# A minibinder at the strand and helices of SecB

The starting design was a 70-residue minibinder that lay along a strand of SecB, the bacterial protein-export chaperone, and reached across to the neighbouring helices.

SecB target: MTENAQAAQPVFSIEKLYVKDLSLEVPNAPKIFLDRENPQINVQLRTEASNVDEGVFEVTLTVTVSSKLPEDRTVFLVEVAQAGIFQIRNIPEGDLEAVMMIGCPNILFPYARESVSDAITRAGFQPVVLAPVNFESLYQAQQQQQAAAAAQAGELPIQ

Starting binder: LEEISRDDLTPEELAIVEERLGGKDAEPYAFREDVEDDDDGDDDYYIYFSAFYRDKNGNLKYDIVIFRRQ

Computed backbone of the complex, before any changes:
Amino acid sequence: MTENAQAAQPVFSIEKLYVKDLSLEVPNAPKIFLDRENPQINVQLRTEASNVDEGVFEVTLTVTVSSKLPEDRTVFLVEVAQAGIFQIRNIPEGDLEAVMMIGCPNILFPYARESVSDAITRAGFQPVVLAPVNFESLYQAQQQQQAAAAAQAGELPIQ
Amino acid sequence: LEEISRDDLTPEELAIVEERLGGKDAEPYAFREDVEDDDDGDDDYYIYFSAFYRDKNGNLKYDIVIFRRQ
């Protein structure tokens, strides 16, 4: 018997990596360079996944870094949209979500981190190297909270 | 990660979260992560505020706002 179900093996491959958007603003130059106060750094991440063809997805990790002084005075604002085209096949739909929200951002993040650091340096500031982000831990915590919220909603009419 | 109460966010942080994450169908969650390998040795930690949802086009999105505190 040579029948084999091997055609169901999972596929994950990186087809292309690219920067979709890169922006840098220093709106209060040149006077902002005379200010010696310590700014507050805020970081925002967004992972977006879209289907571009059967089993082919674009996953974009957008990193926004802002540096602000008191009274909402912006030192710099950097945004990098780091994208990749991924082939993801033969996996359960629930696992697909995890691949796109854990695996793909983990691959994209080092590229986005370097682009952010480079942009800040080009703007004349000390580089900001983003701390590692544990996408798996964040995703798992999010899923646990969603499950807990669903369980509590089912109990509310009883209590 | 350790879940934290929304009452632990400052008004400024809440404003940033509302600007970024407001109007989503899913309620955002907040988590804390201590930074043990901080080079200055202070008790720094990160606050992560996140929302997981699908947009109007059905595309999957995961938004995260990160604050660093001492």

The binder's third strand paired with the target strand, with binder L60, Y62, I64 and I66 making backbone hydrogen bonds to SecB A49, T47, L45 and V43, respectively. Alongside them, binder K61 and D63 formed salt bridges with target E48 and R46. On the helical side, binder Y29, F31, Y48 and F52 covered a surface that included SecB M101, L138, A141, Q142 and Q145.

All the structures and binding effects described here were computed, and none was measured. Each variant carried a mutation in the binder and was compared with its parent, the best design up to that point.

## The paired strand and its flanks

We began in the third strand with I to E at position 64, which was predicted to be deleterious. I64 had rested against target L45 while their backbones hydrogen-bonded, and with glutamate the binder could not be placed with confidence. A charge was probably a poor fit beside that leucine, although there was no reliable structure to confirm it.

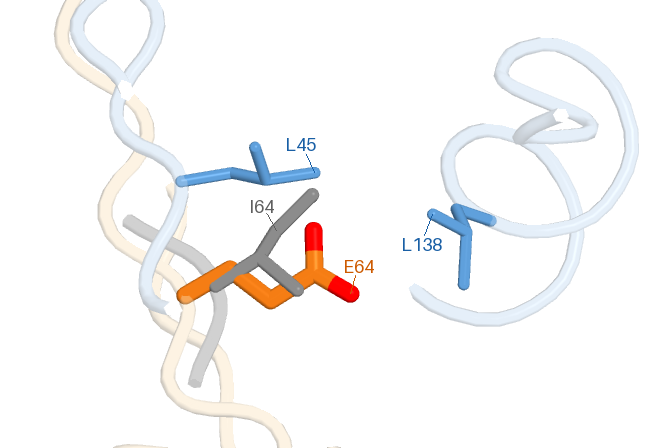
I to E at position 64 near SecB L45 and L138, with the old side chain in gray, the new one in orange and target residues in blue. Throughout, dashed lines are the polar contacts of just the one model drawn; a bond that most other predictions lack is treated as absent in the text.

In the N-terminal loop, E to P at position 3 came out ahead in the prediction and was carried forward. Glutamate had both touched target Q145 and hydrogen-bonded to it, whereas proline kept only the packing. Proline restricts backbone motion, so a steadier loop may have been worth more than the lost bond.

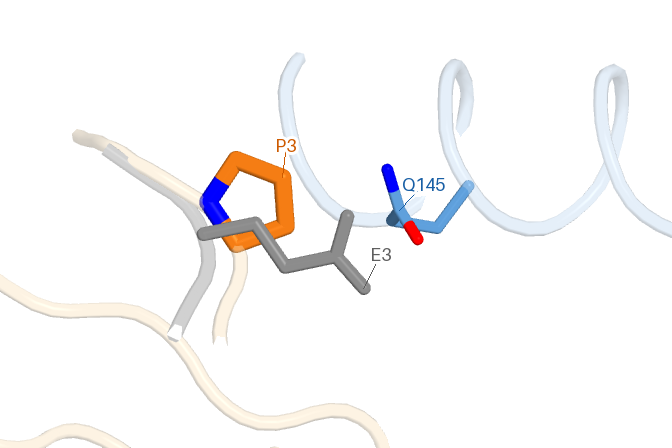
E to P at position 3, beside SecB Q145.

R to Y at position 20, in the binder's helix, was predicted to be neutral. Tyrosine still lay against target Q44, but arginine's hydrogen bond to that residue was gone, as was its positive charge near target R46. Those changes may have cancelled, or neither may have mattered much. The parent kept R20.

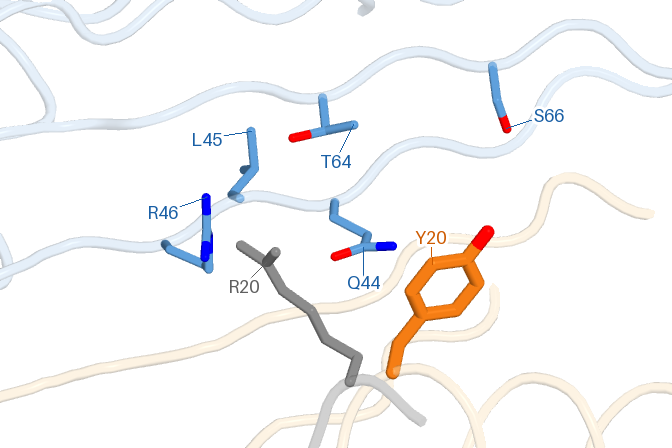
R to Y at position 20, with SecB Q44, R46 and T64 nearby.

Near the end of the third strand, R to S at position 68 came out level with the parent in the prediction and was set aside. Arginine had only grazed target Q40, and serine made no lasting contact, so there seemed to be little to lose.

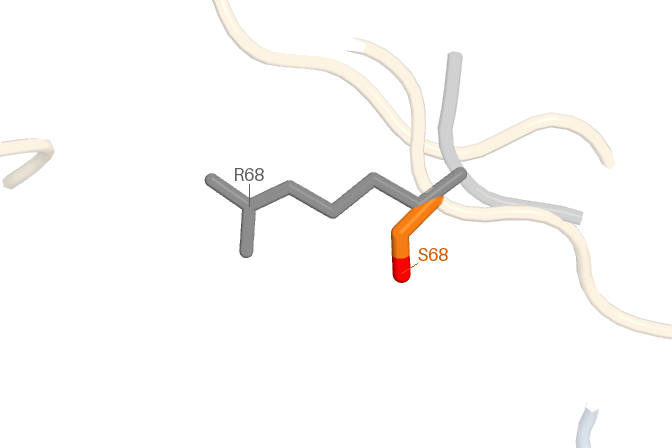
R to S at position 68, with no SecB residue close enough to be drawn.

## The helical face and the strand's charged patch

F to Y at position 31, in the binder's first strand, came out behind in the prediction. Phenylalanine had nestled against target A141, Q142 and Q145. Tyrosine kept the packing with A141 and Q145 and hydrogen-bonded to the backbone of A141 and Q142, while binder D55 now sat near the similarly charged target E48. A hydroxyl must shed water to enter an interface, and the new bonds perhaps failed to repay that cost.

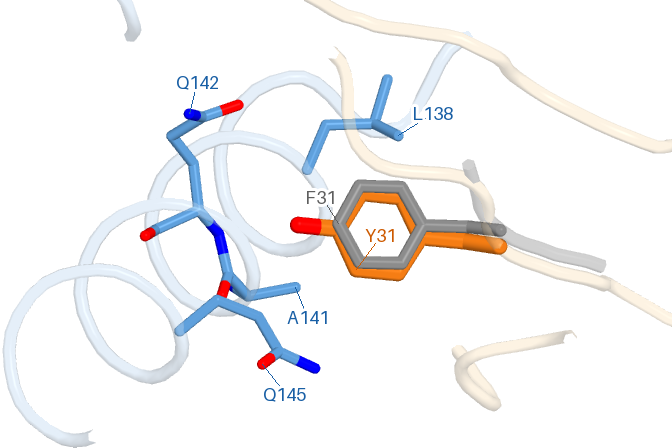
F to Y at position 31, among SecB L138, A141, Q142 and Q145.

Back on the third strand, K to V at position 61 was predicted to be beneficial, and this variant became the parent. Lysine had formed a salt bridge with target E48, but it had also brought a positive charge close to target R46. Valine packed against both. Elsewhere, binder F52 gained a backbone hydrogen bond with target Q146, and binder D55 approached target E48. Relief of the repulsion from R46, together with valine's preference for strands, plausibly outweighed the lost salt bridge.

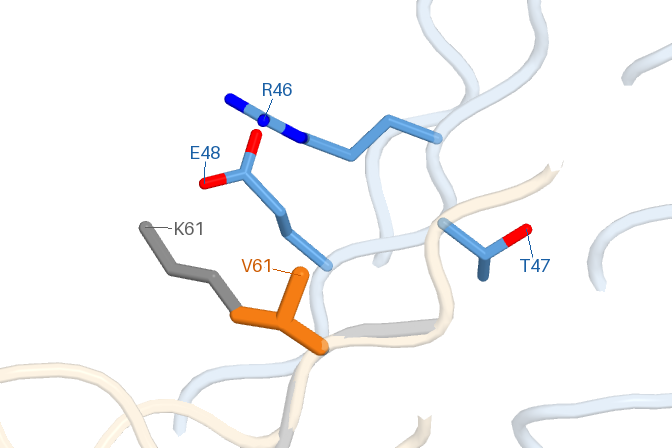
K to V at position 61, opposite SecB R46, T47 and E48.

L to F at position 1 was deleterious in the prediction. Leucine had touched target S137, L138 and A141, and phenylalanine no longer reached A141. Among several changes farther away, binder I66 lost its packing against target L45. The rigid ring may have fitted this stretch of helix less comfortably than leucine did.

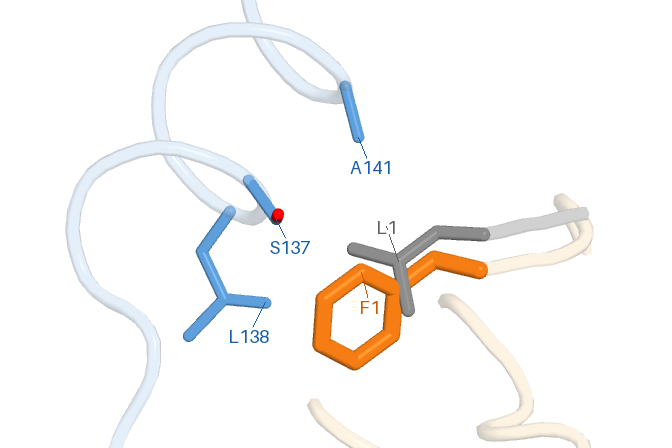
L to F at position 1, next to SecB S137, L138 and A141.

F to L at position 31 came out far behind in the prediction. Where the ring had met target A141, Q142 and Q145, leucine found no consistent partner, and the binder shifted. Binder L1, P3 and R20 also lost their packing against target A141, Q145 and Q44, respectively. Together with the tyrosine result, this suggested that the site needed a ring's reach without a polar tip.

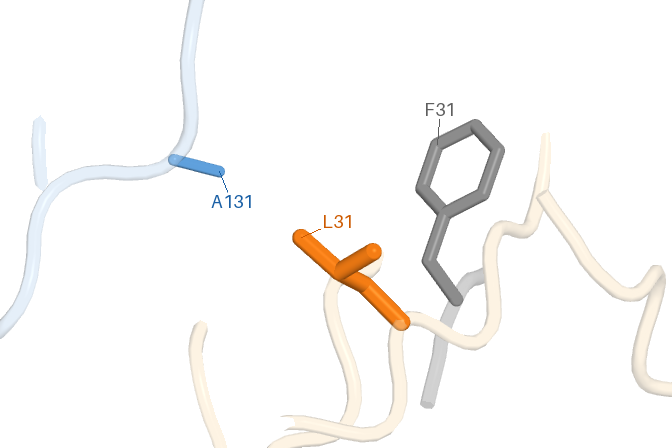
F to L at position 31 and SecB A131, with the old binder laid onto the new pose.

Y to D at position 62 was predicted to be neutral, so tyrosine stayed. It had contacted target M101, L138, Y139 and Q142 and hydrogen-bonded to the backbone of L138 and Y139. Aspartate retained only the backbone pairing with target T47, while binder S50 and D63 picked up hydrogen bonds with target Q142 and Q44. Those may have compensated, but the contacts did not readily explain why so much packing was dispensable.

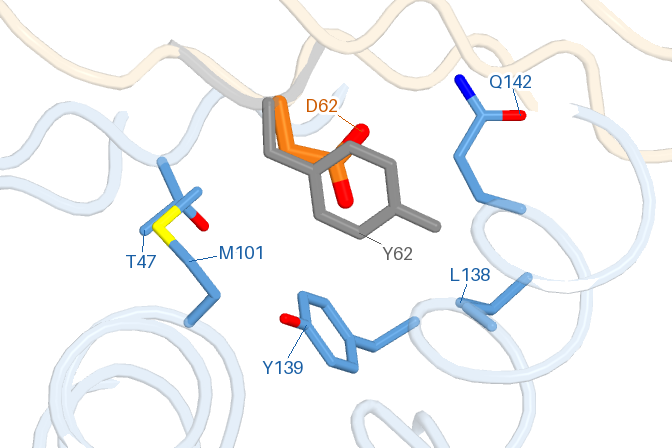
Y to D at position 62, with SecB T47, M101, L138, Y139 and Q142.

## The binder's helix and sheet around SecB Q44 and R46

Reversing a charge, R to E at position 20 made no appreciable difference to the prediction. Glutamate only brushed target Q44, where arginine had packed and hydrogen-bonded. An acid in the neighbourhood of target R46 brought no evident advantage, and the parent stood.

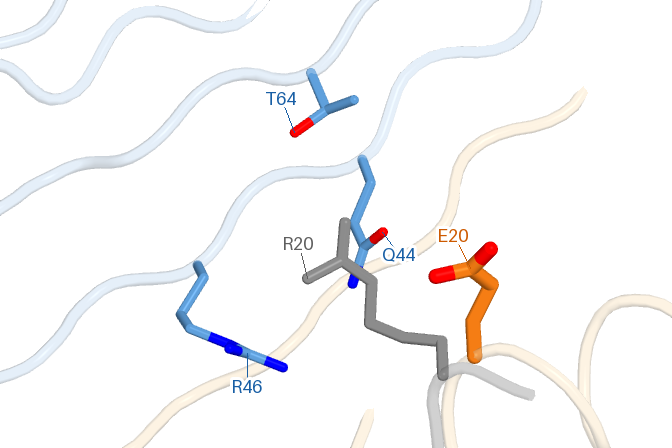
R to E at position 20, near SecB Q44, R46 and T64.

In the second strand, F to A at position 49 was predicted to be beneficial, and it joined P3 and V61 in the parent. Neither side chain made sustained contact with SecB, so the interface offered no explanation. An effect on the binder's own fold was one possibility.

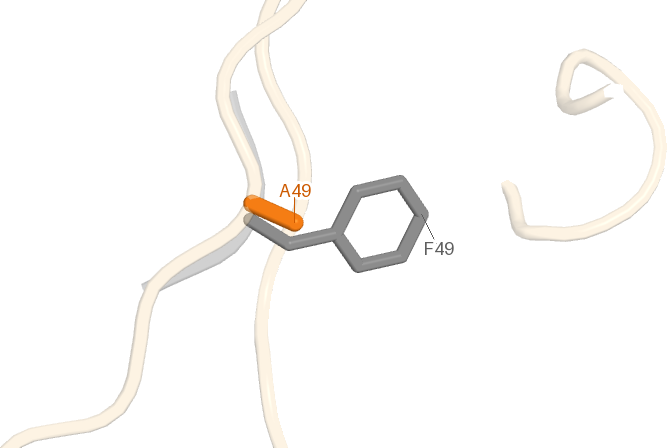
F to A at position 49, with no SecB residue near enough to be shown.

D to Y at position 63 was predicted to be strongly deleterious. Aspartate had lain against target R46 and formed a salt bridge with it, while the tyrosine variant yielded no trustworthy binding arrangement. Losing the charge, adding bulk, or both could have been responsible.

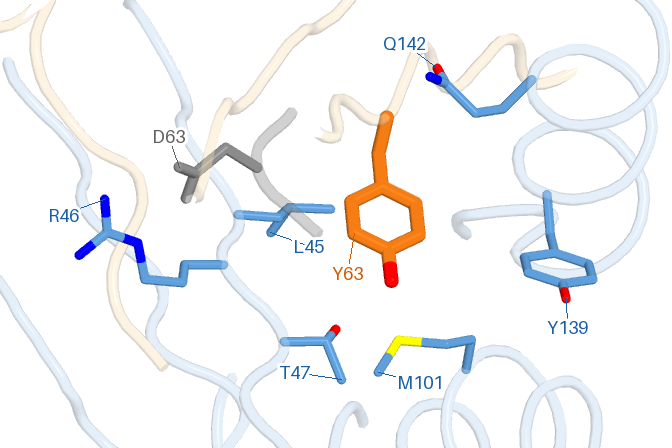
D to Y at position 63, with the variant laid onto the parent's pose near SecB L45, R46 and T47.

V to K at position 61, which restored the starting residue, came out behind in the prediction. Valine had contacted both target R46 and E48, whereas lysine touched only E48, this time without a salt bridge. Valine was thus preferred in both directions, possibly because it covered the two side chains better.

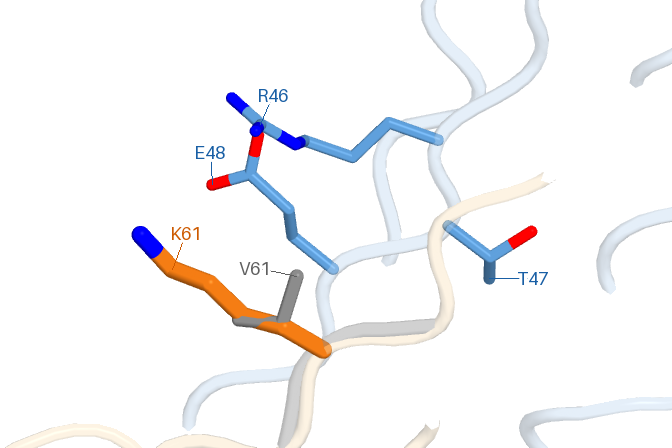
V to K at position 61, across from SecB R46, T47 and E48.

R to K at position 20 was neutral in the prediction and was not kept. Lysine preserved the positive charge and the packing against target Q44 but dropped the hydrogen bond, which again appeared to contribute little.

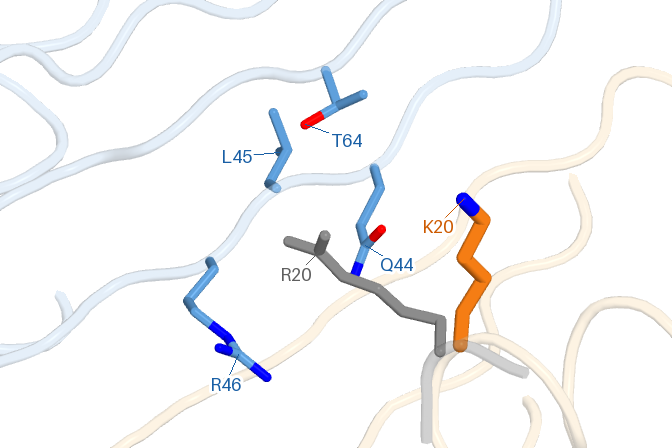
R to K at position 20, alongside SecB Q44, L45, R46 and T64.

## Along the target strand from N42 to R46

One turn earlier in the binder's helix, I to L at position 16 was predicted to be neutral. Isoleucine had scarcely reached target N42, and leucine settled against it, but the closer contact did not displace the parent.

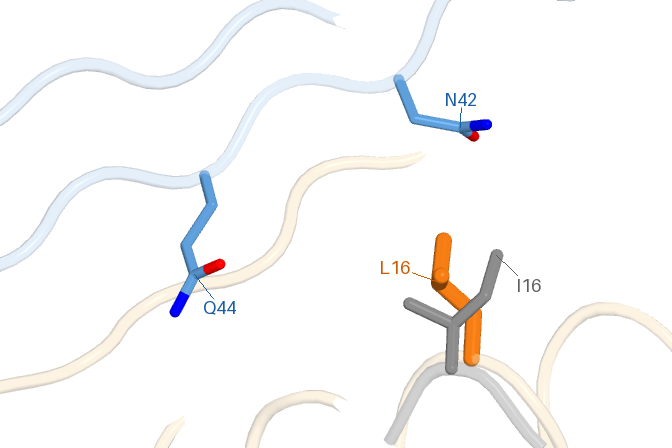
I to L at position 16, by SecB N42 and Q44.

A polar alternative, I to Q at position 16, also came out even in the prediction. Like the isoleucine that remained in the parent, glutamine only skimmed target N42. This position seemed too peripheral for its polarity to matter.

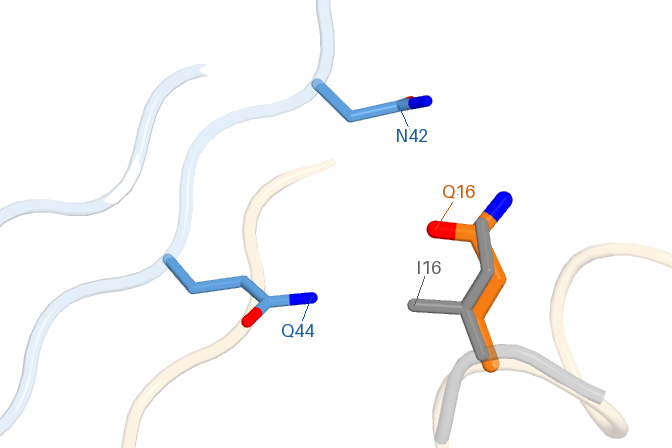
I to Q at position 16, with SecB N42 and Q44.

R to H at position 20 left the prediction essentially unchanged, and arginine was retained. Histidine reproduced both the hydrogen bond and the packing with target Q44. Since variants without that bond had fared similarly, the position appeared broadly tolerant.

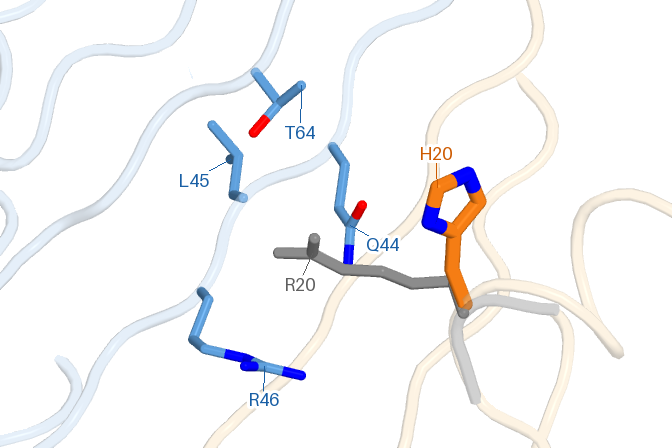
R to H at position 20, near SecB Q44, L45, R46 and T64.

In the third strand, F to D at position 67 fell far behind the parent in the prediction. Phenylalanine had made only glancing contact with target N42, yet with aspartate the complex could not be modelled confidently. That small contact hardly explained the loss. The ring may instead have supported the binder's fold, holding the strand in place for pairing.

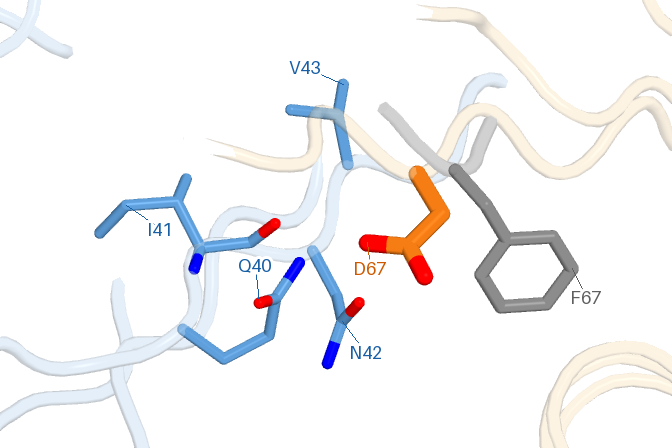
F to D at position 67, with the variant laid onto the parent's pose beside SecB Q40, I41, N42 and V43.

D to E at position 63 was predicted to be neutral, and aspartate stayed. Glutamate maintained the packing and salt bridge with target R46, while binder K24 was no longer close to that arginine. Set against the tyrosine variant, this suggested that having an acid mattered more than its exact length.

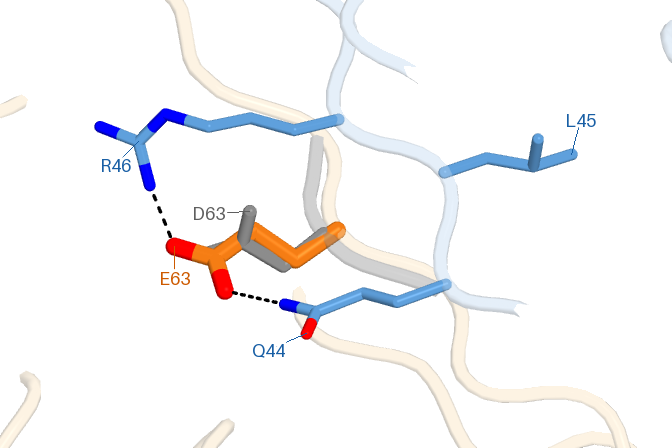
D to E at position 63, opposite SecB Q44, L45 and R46.

## The whole interface

The best design combined E to P at position 3, F to A at position 49 and K to V at position 61. It came out far ahead of the starting design in the prediction, and its interface was modelled with confidence.

Final binder: LEPISRDDLTPEELAIVEERLGGKDAEPYAFREDVEDDDDGDDDYYIYASAFYRDKNGNLVYDIVIFRRQ

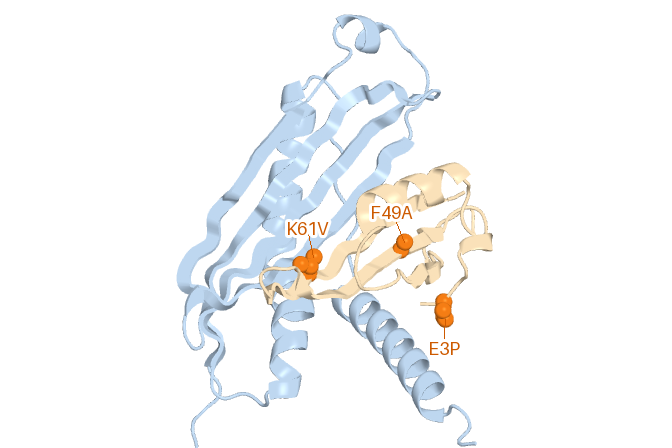
The whole final complex, with SecB in pale blue, the binder in pale orange and the side chains that differ from the start as orange spheres.

What, then, did SecB want from a binder? Along its strand, the predictions favored backbone pairing through binder positions 60, 62, 64 and 66, with hydrophobic isoleucine preferred over an acid at 64, opposite target L45. They favored D or E at binder position 63 to meet target R46, and valine over lysine at 61, beside target R46 and E48.

Against the SecB helices, the predictions favored phenylalanine at binder position 31, where tyrosine was worse and leucine far worse. In the binder's terminal loop, they preferred leucine to phenylalanine at position 1 and proline to glutamate at 3. Away from the target, alanine did better than phenylalanine at 49.

Binder positions 16, 20, 62 and 68 tolerated the replacements tried. The changes most worth avoiding, according to the predictions, were removing the ring at binder position 31, exchanging the acid at 63 for tyrosine, and putting an acid in place of the phenylalanine at 67.